# A minibinder on the loops and helix of acylphosphatase

The binder covered a patch of bacterial acylphosphatase made up of a glycine-rich loop, the helix following it, and neighbouring loops bearing arginines and a tryptophan.

Target sequence: MNTVHQHIIVIGLVQGVGFRYFAVMQARRLGIAGWVRNRRDGSVEVDAQGDDEAVDAFVSALRQGPRWAEVQQVKVTDLAVDDGILYGFSVRAD

Starting minibinder, 88 residues: SNEEVEFRIKRHKKNAKEMLEIIDKIKDEEAKKDLKKRYLKLYKIQLDLYKMMLGLGEEEKYEIMKLINDVAFFMYLIYLEVEEALAQ

Backbone model:
Amino acid sequence: MNTVHQHIIVIGLVQGVGFRYFAVMQARRLGIAGWVRNRRDGSVEVDAQGDDEAVDAFVSALRQGPRWAEVQQVKVTDLAVDDGILYGFSVRAD
Amino acid sequence: SNEEVEFRIKRHKKNAKEMLEIIDKIKDEEAKKDLKKRYLKLYKIQLDLYKMMLGLGEEEKYEIMKLINDVAFFMYLIYLEVEEALAQ
């Protein structure tokens, strides 16, 4: 069992299409802790921590996105595991 | 920019046509009527918000976009209800 922590930027036609709720649903299904928010530049920003296989599945879901999203790029950056990120996945304001 | 807003309006209308076609496939007539009514209400609110952005400064456009994204959350919930109804 390997815990990973990733910062993820989803680029494309991804706001106005329910992407944040889609991300919450996928994260809860897969046991991912973290958060999602919309960025001013039109991208969707995600912080994800969990089992490495679960995080891989989560990122794959983000590459697909909800029905009317058009995901053009997903940028993933590995971060140090954060002991303060325990359970739960939420929408962050701003 | 106003060009980006016009592009989003065009896509919003296209996506609504697709959603209505999907809703029309629901066999349960009461569910179909309810979901169509609820979807169209949110669609119109979101369309009016996009139209509001035209002619505004970029900071004002950004503030309205935050509201548009809030409405999109609820529109996606309706989409999930539609998928459930189609699985019946």

All structures were computed, and every verdict on binding was a prediction from the modelled interface, not a measurement.

The binder's third helix made most of the contacts, assisted by its first. At each step a script made swaps in the parent sequence, the best design so far. Swaps came in pairs, so explanations for either one are inferences. Residues belong to the binder unless marked as the target's.

## The aromatic patch and glycine-rich loop

Step 1 was Met19→Arg/Phe73→Tyr. Met19 had rested on target Trp68, and Phe73 on target Tyr21. Set against the parent sequence, the variant was predicted to be a far weaker binder. It could not be placed reliably, leaving no contacts to explain the loss.

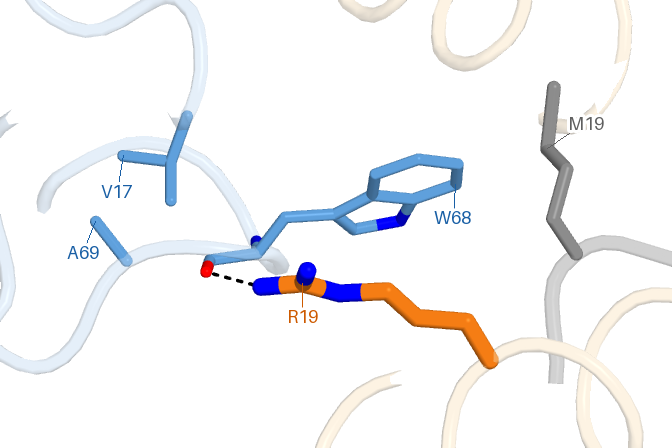
Met19→Arg near target Val17, Trp68 and Ala69, with the old side chain gray, the new one orange and target residues blue. Only one of the repeated predictions is pictured each time, with dashes for its possible hydrogen bonds; the description keeps to bonds found in a majority of the models.

Step 2 was Ala72→Val/Tyr76→Phe. Ala72 had sat against target Gly16, and Tyr76 against target Gly18, Tyr21, Phe22 and Pro66. Carrying these swaps, the binder was expected to bind far worse. No dependable pose emerged; branched valine may have crowded the loop backbone.

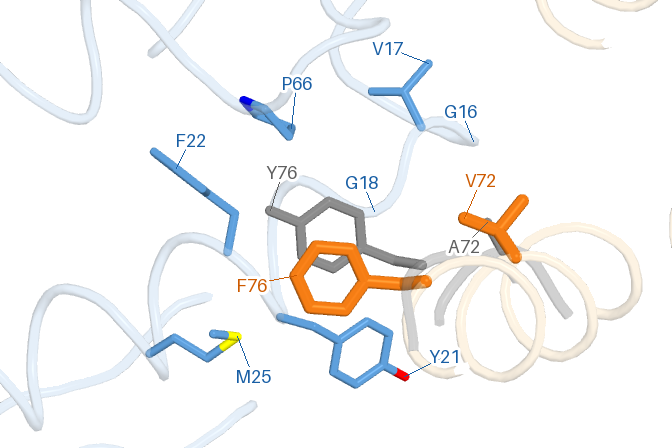
Ala72→Val/Tyr76→Phe beside target Gly16, Gly18, Tyr21 and Phe22.

Step 3, Glu18→Asp/Ala72→Gly, shortened a glutamate hydrogen-bonded to target Trp68 and removed the methyl facing target Gly16. The modelled interface became neither clearly stronger nor weaker. Asp18 touched the tryptophan without that bond, Gly72 only grazed the loop, and Gln46 gained a hydrogen bond to the target's Gly16 backbone, perhaps compensating. Neither swap was kept.

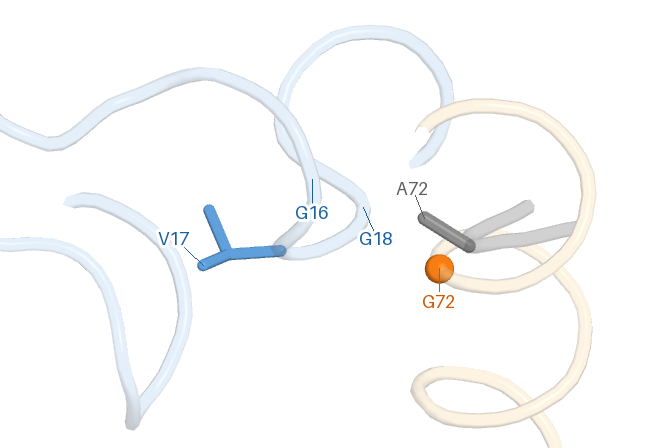
Ala72→Gly beside target Gly16, Val17 and Gly18.

Step 4, Tyr76→Phe/Tyr79→Leu, changed the tyrosine at the target's aromatic patch and another lying on target Arg67 and Trp68. Predicted affinity was near parity, and the parent sequence stayed. Phe76 traded target Pro66 for target Met25, while Leu79 retained only the arginine contact. Phenylalanine thus seemed tolerable, pointing to valine as the likelier problem in step 2.

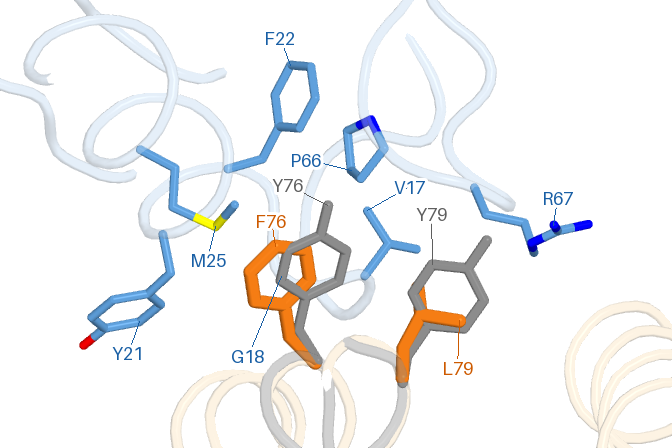
Tyr76→Phe/Tyr79→Leu with target Tyr21, Phe22, Met25 and Arg67.

## The charged side chains around the loop

Step 5 was Arg11→Trp/Tyr76→Trp. Arg11 had touched target Leu13 and formed a salt bridge with target Glu70; Tyr76 had covered the aromatic patch. Compared with the parent sequence, this was a weaker predicted binder. Trp11 kept only the leucine contact, and Trp76 lost target Gly18. New hydrogen bonds from Asn69 and Tyr79 apparently did not offset the losses.

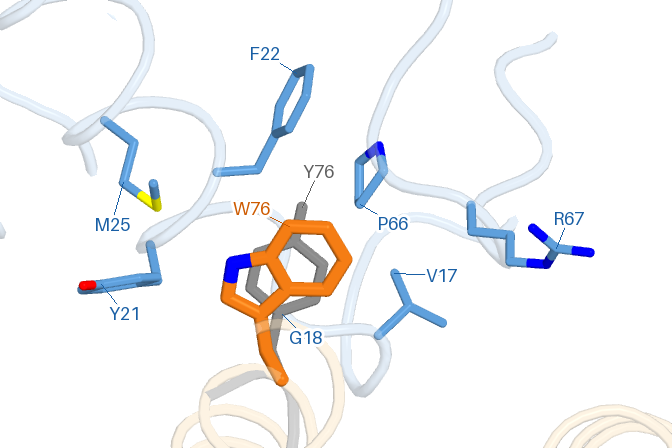
Tyr76→Trp among target Gly18, Tyr21, Phe22 and Pro66.

Step 6 was Tyr62→Glu/Tyr79→Arg. Tyr62 had leaned on target Arg40, and Tyr79 on target Arg67 and Trp68. With these swaps, the binder was predicted to bind much worse. Its placement was uncertain, though repulsion between Arg79 and target Arg67 was a plausible cause.

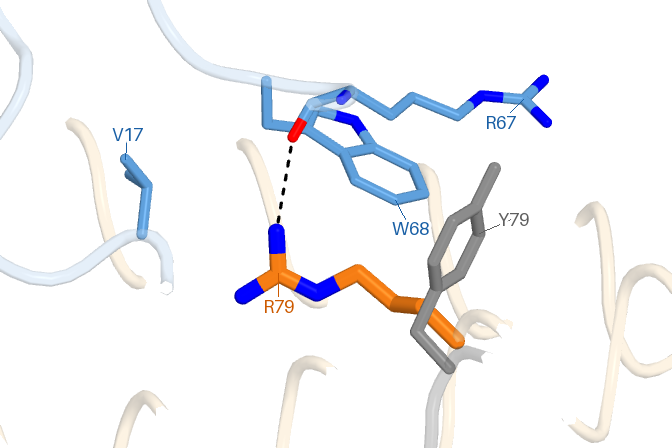
Tyr79→Arg near target Arg67 and Trp68.

Step 7, Arg11→Ala/Asp70→Asn, neutralized the salt-bridge partners of target Glu70 and Arg20, respectively. Under these swaps, the computed interface weakened. Ala11 made no lasting contact and Asn70 only brushed target Arg20, suggesting that one or both charge pairs mattered.

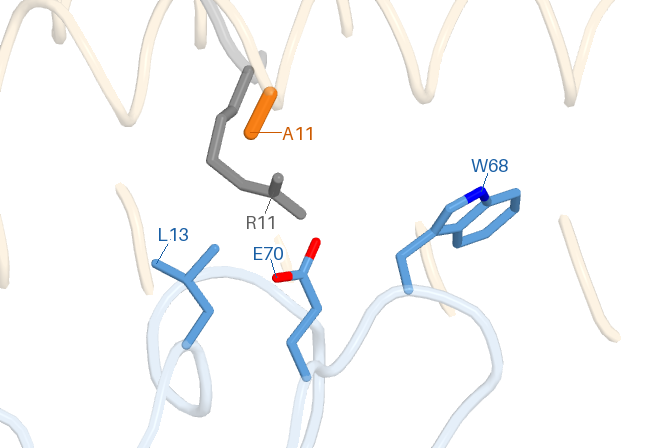
Arg11→Ala with target Leu13, Trp68 and Glu70.

Step 8 was Asn15→Trp/Asp70→Trp. Asn15 had touched target Trp68, and Asp70 had paired with target Arg20. The result was a predicted loss of affinity. Trp15 additionally reached target Leu13 and Val17, but Phe7 left that leucine and Trp70 scarcely met the arginine. Extra hydrophobic contact seemed a poor exchange for the salt bridge.

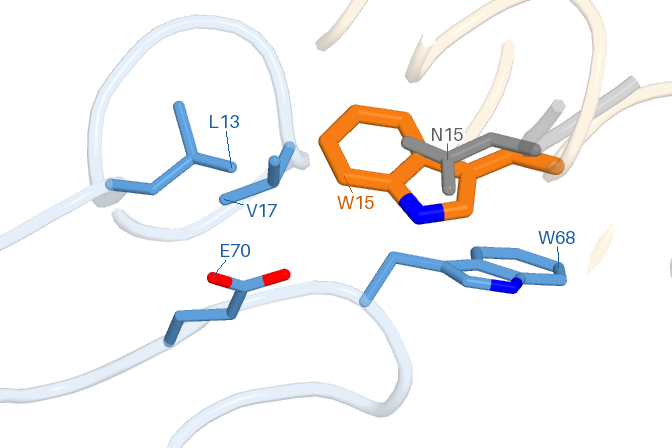
Asn15→Trp with target Leu13, Val17 and Trp68.

Step 9, Arg11→Trp/Tyr62→Ala, replaced the arginine paired with target Glu70 and the ring on target Arg40. Against the parent sequence, the variant was modelled as a weaker binder. Trp11 touched target Leu13 and Val17 and hydrogen-bonded to the glutamate, while Ala62 hardly reached target Arg40. Losing either the charge or the ring could have been responsible.

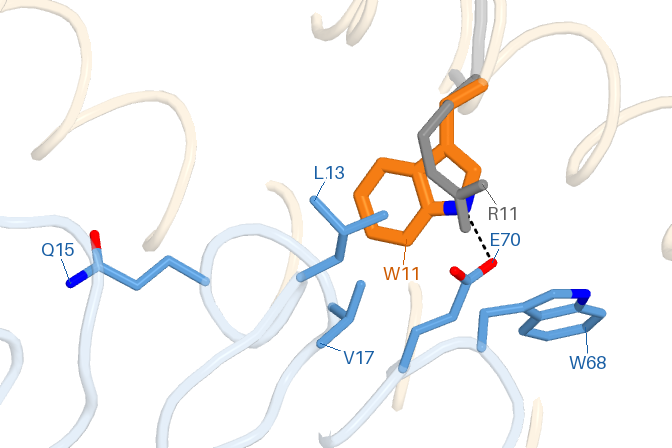
Arg11→Trp with target Leu13, Val17 and Glu70.

## The glutamine and glycine at the loop's start

Step 10 was Met65→Ile/Ala72→Thr. Met65 had lain along target Gln15, and Ala72 against target Gly16. Carrying this pair, the binder was computed to bind far worse. No trustworthy arrangement was found. Threonine branches like valine, again suggesting little room at position 72.

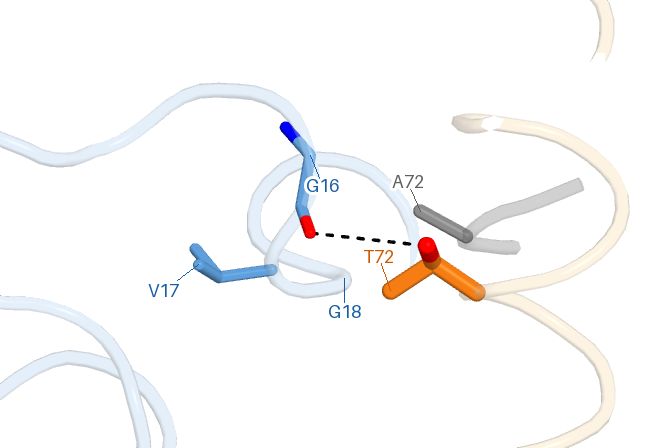
Ala72→Thr beside target Gly16, Val17 and Gly18.

Step 11 was Gln46→Tyr/Met65→Ser. Gln46, on the second helix, had skimmed target Gly16, while Met65 had covered target Gln15. The interface was predicted to weaken. Tyr46 hydrogen-bonded to the glycine's backbone, but Ser65 held no steady contact and Asn69 lost its bond to target Gln15. Methionine may have helped position that glutamine.

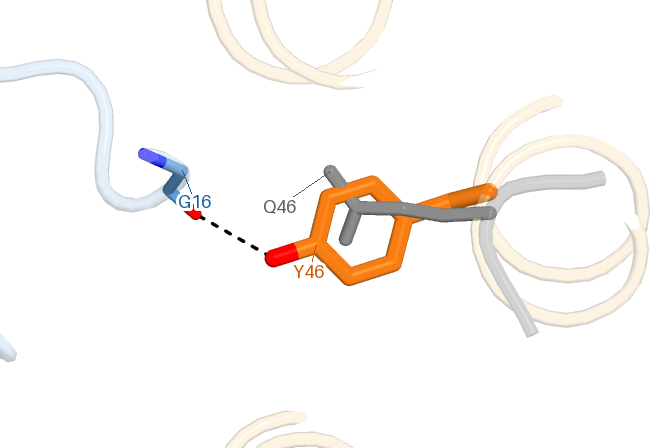
Gln46→Tyr beside target Gly16.

## The target's helix and tryptophan loop

Step 12 was Asp70→Glu/Tyr79→Lys. Asp70 had paired with target Arg20, and Tyr79 had rested on target Arg67 and Trp68. Predicted affinity fell sharply. The complex was too uncertain to read, but as in step 6, a positive charge had been introduced near target Arg67.

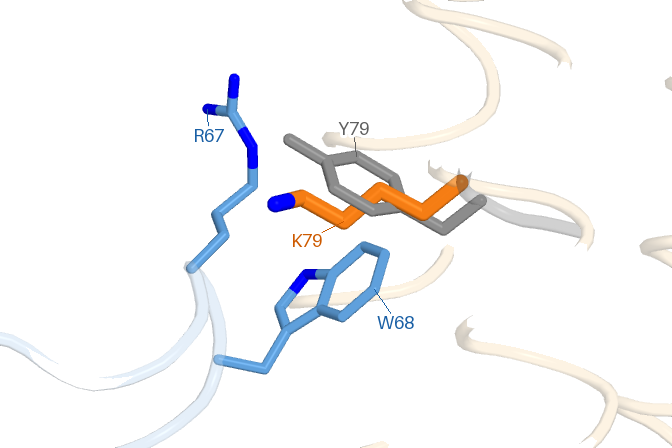
Tyr79→Lys near target Arg67 and Trp68.

Step 13, Tyr79→Asp/Leu80→Met, changed the same tyrosine and a leucine touching target Tyr21. Set against the parent sequence, the variant was a stronger predicted binder and replaced it. Asp79 hydrogen-bonded to target Trp68 as Glu18 lost its own bond there. Met80 reached target Met25, and Glu83 formed a salt bridge with target Arg67. Negative charge near the arginine, methionine's longer reach, or both may have helped.

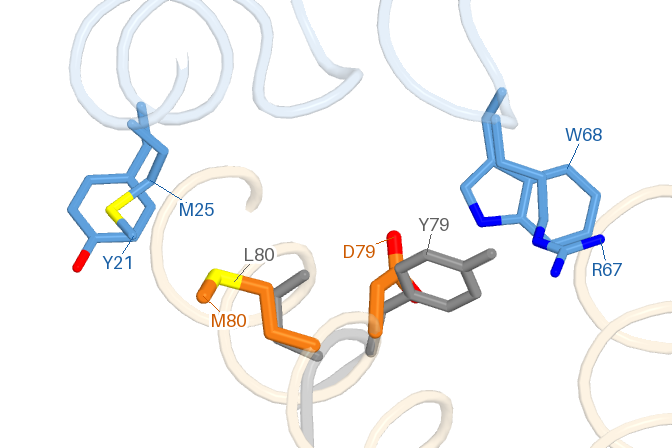
Tyr79→Asp/Leu80→Met with target Tyr21, Met25, Arg67 and Trp68.

Step 14 was Leu77→Gln/Asp79→Tyr. Leu77 had touched target Tyr21, and Asp79 had bonded to target Trp68. With these swaps, the binder was expected to bind better, and it became the parent sequence, retaining Met80. Gln77 stayed on target Tyr21. The restored Tyr79 lay against target Trp68 and Arg67, hydrogen-bonding to the latter. Glu18 regained its bond to the tryptophan and took over the arginine salt bridge from Glu83. Since position 79 had reverted, the advance over the start lay with Gln77, Met80 or both.

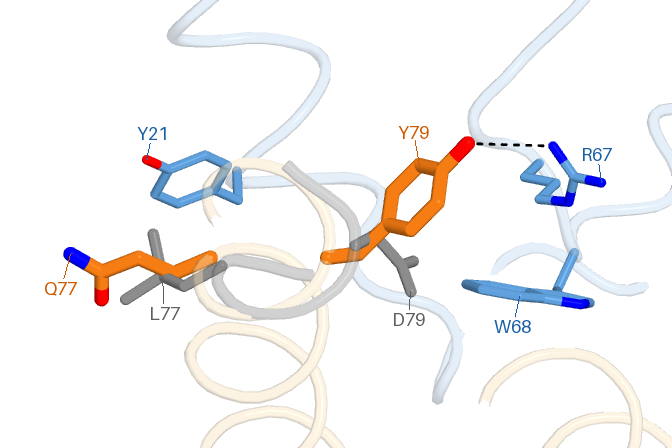
Leu77→Gln/Asp79→Tyr with target Tyr21, Arg67 and Trp68.

Step 15 was Phe73→Asp/Tyr76→Met. In this parent sequence, Phe73 touched target Arg20, Tyr21 and Val91, while Tyr76 covered target Gly18, Tyr21, Phe22 and Pro66. The modelled interface strengthened, and both swaps were carried forward. Asp73 formed a salt bridge with target Arg20 and a hydrogen bond to the target's Tyr21 backbone. Met76 exchanged target Phe22 for target Trp68, and Met80 picked up the phenylalanine. Aspartate plausibly suited the start of the target's helix, where backbone amides tend to lack partners.

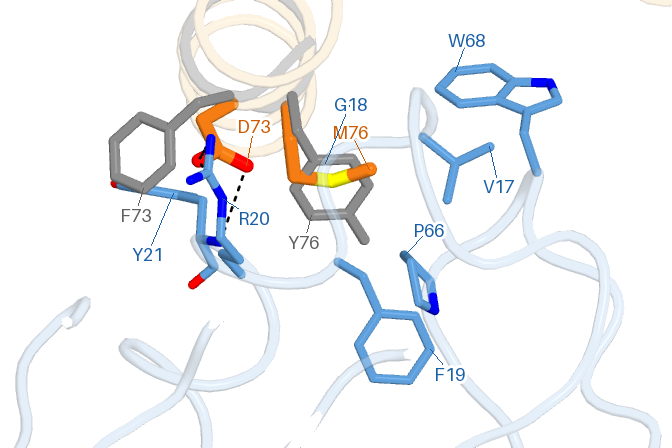
Phe73→Asp/Tyr76→Met with target Gly18, Arg20, Tyr21, Pro66 and Trp68.

## The salt bridges and their neighbours

Step 16 was Arg11→Lys/Ile68→Met. Arg11 had engaged target Leu13, Glu70 and the backbone of target Trp68; Ile68 had only grazed target Gly16. The pair gave a predicted affinity loss. Lys11 kept the salt bridge but not the backbone bond, which may require arginine's broader head group. Met68 found no stable contact, and Met65 and Asn69 both let go of target Gln15, another possible cause.

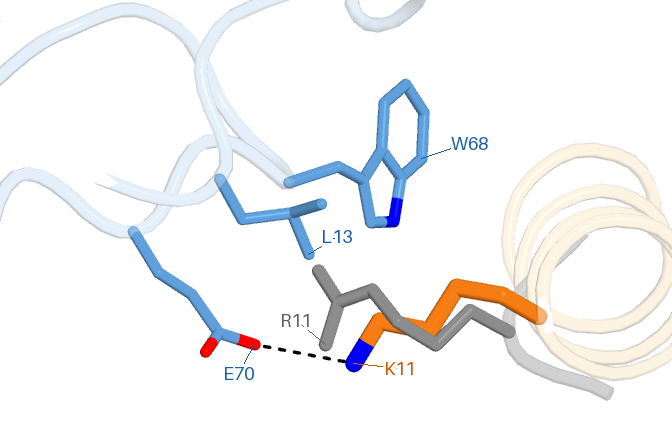
Arg11→Lys with target Leu13, Trp68 and Glu70.

Step 17, Tyr62→Lys/Asp73→His, replaced the ring on target Arg40 and the aspartate engaging target Arg20 and Tyr21. Beside the parent sequence, the variant was predicted to be a much weaker binder. It had no reliable pose. Histidine removed the negative charge facing one arginine, and lysine may have repelled the other.

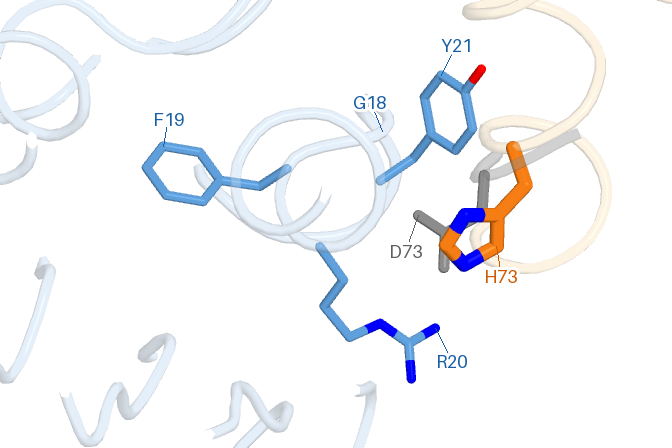
Asp73→His near target Gly18, Phe19, Arg20 and Tyr21.

## The whole interface

The best design came from step 15. It carried Phe73→Asp/Tyr76→Met/Leu77→Gln/Leu80→Met and was predicted to bind far better than the start, with a confidently modelled interface.

Best sequence: SNEEVEFRIKRHKKNAKEMLEIIDKIKDEEAKKDLKKRYLKLYKIQLDLYKMMLGLGEEEKYEIMKLINDVADFMMQIYMEVEEALAQ

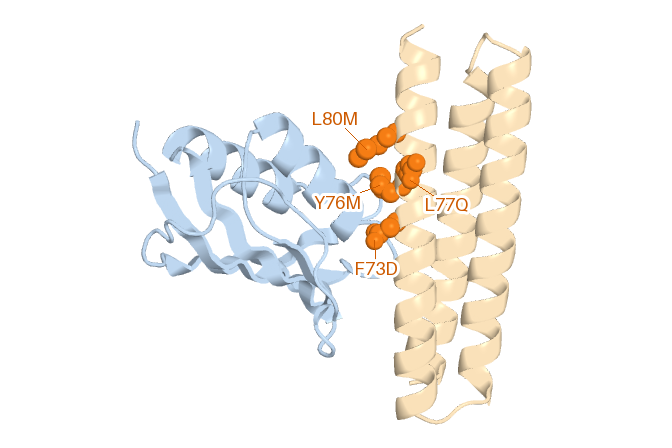
The final complex, with the target pale blue, the binder pale orange and side chains that differ from the start as orange spheres.

The predictions favored a binder that complemented the target's charges: Asp70 and Asp73 at target Arg20, Glu59 and the Tyr62 ring at target Arg40, and Arg11 at target Glu70. Along the glycine-rich loop they favored Met65, a hydrogen-bonding Asn69 and a small residue at 72. Flexible Met76 and Met80, with Gln77, covered the aromatic patch, while Asn15, Glu18, Met19 and Tyr79 surrounded target Trp68.

Within the limits of paired swaps, the predictions argued against branching at 72, positive charge at 79, tyrosine or histidine at 73, and replacing Arg11, Tyr62, Met65 or Asp70.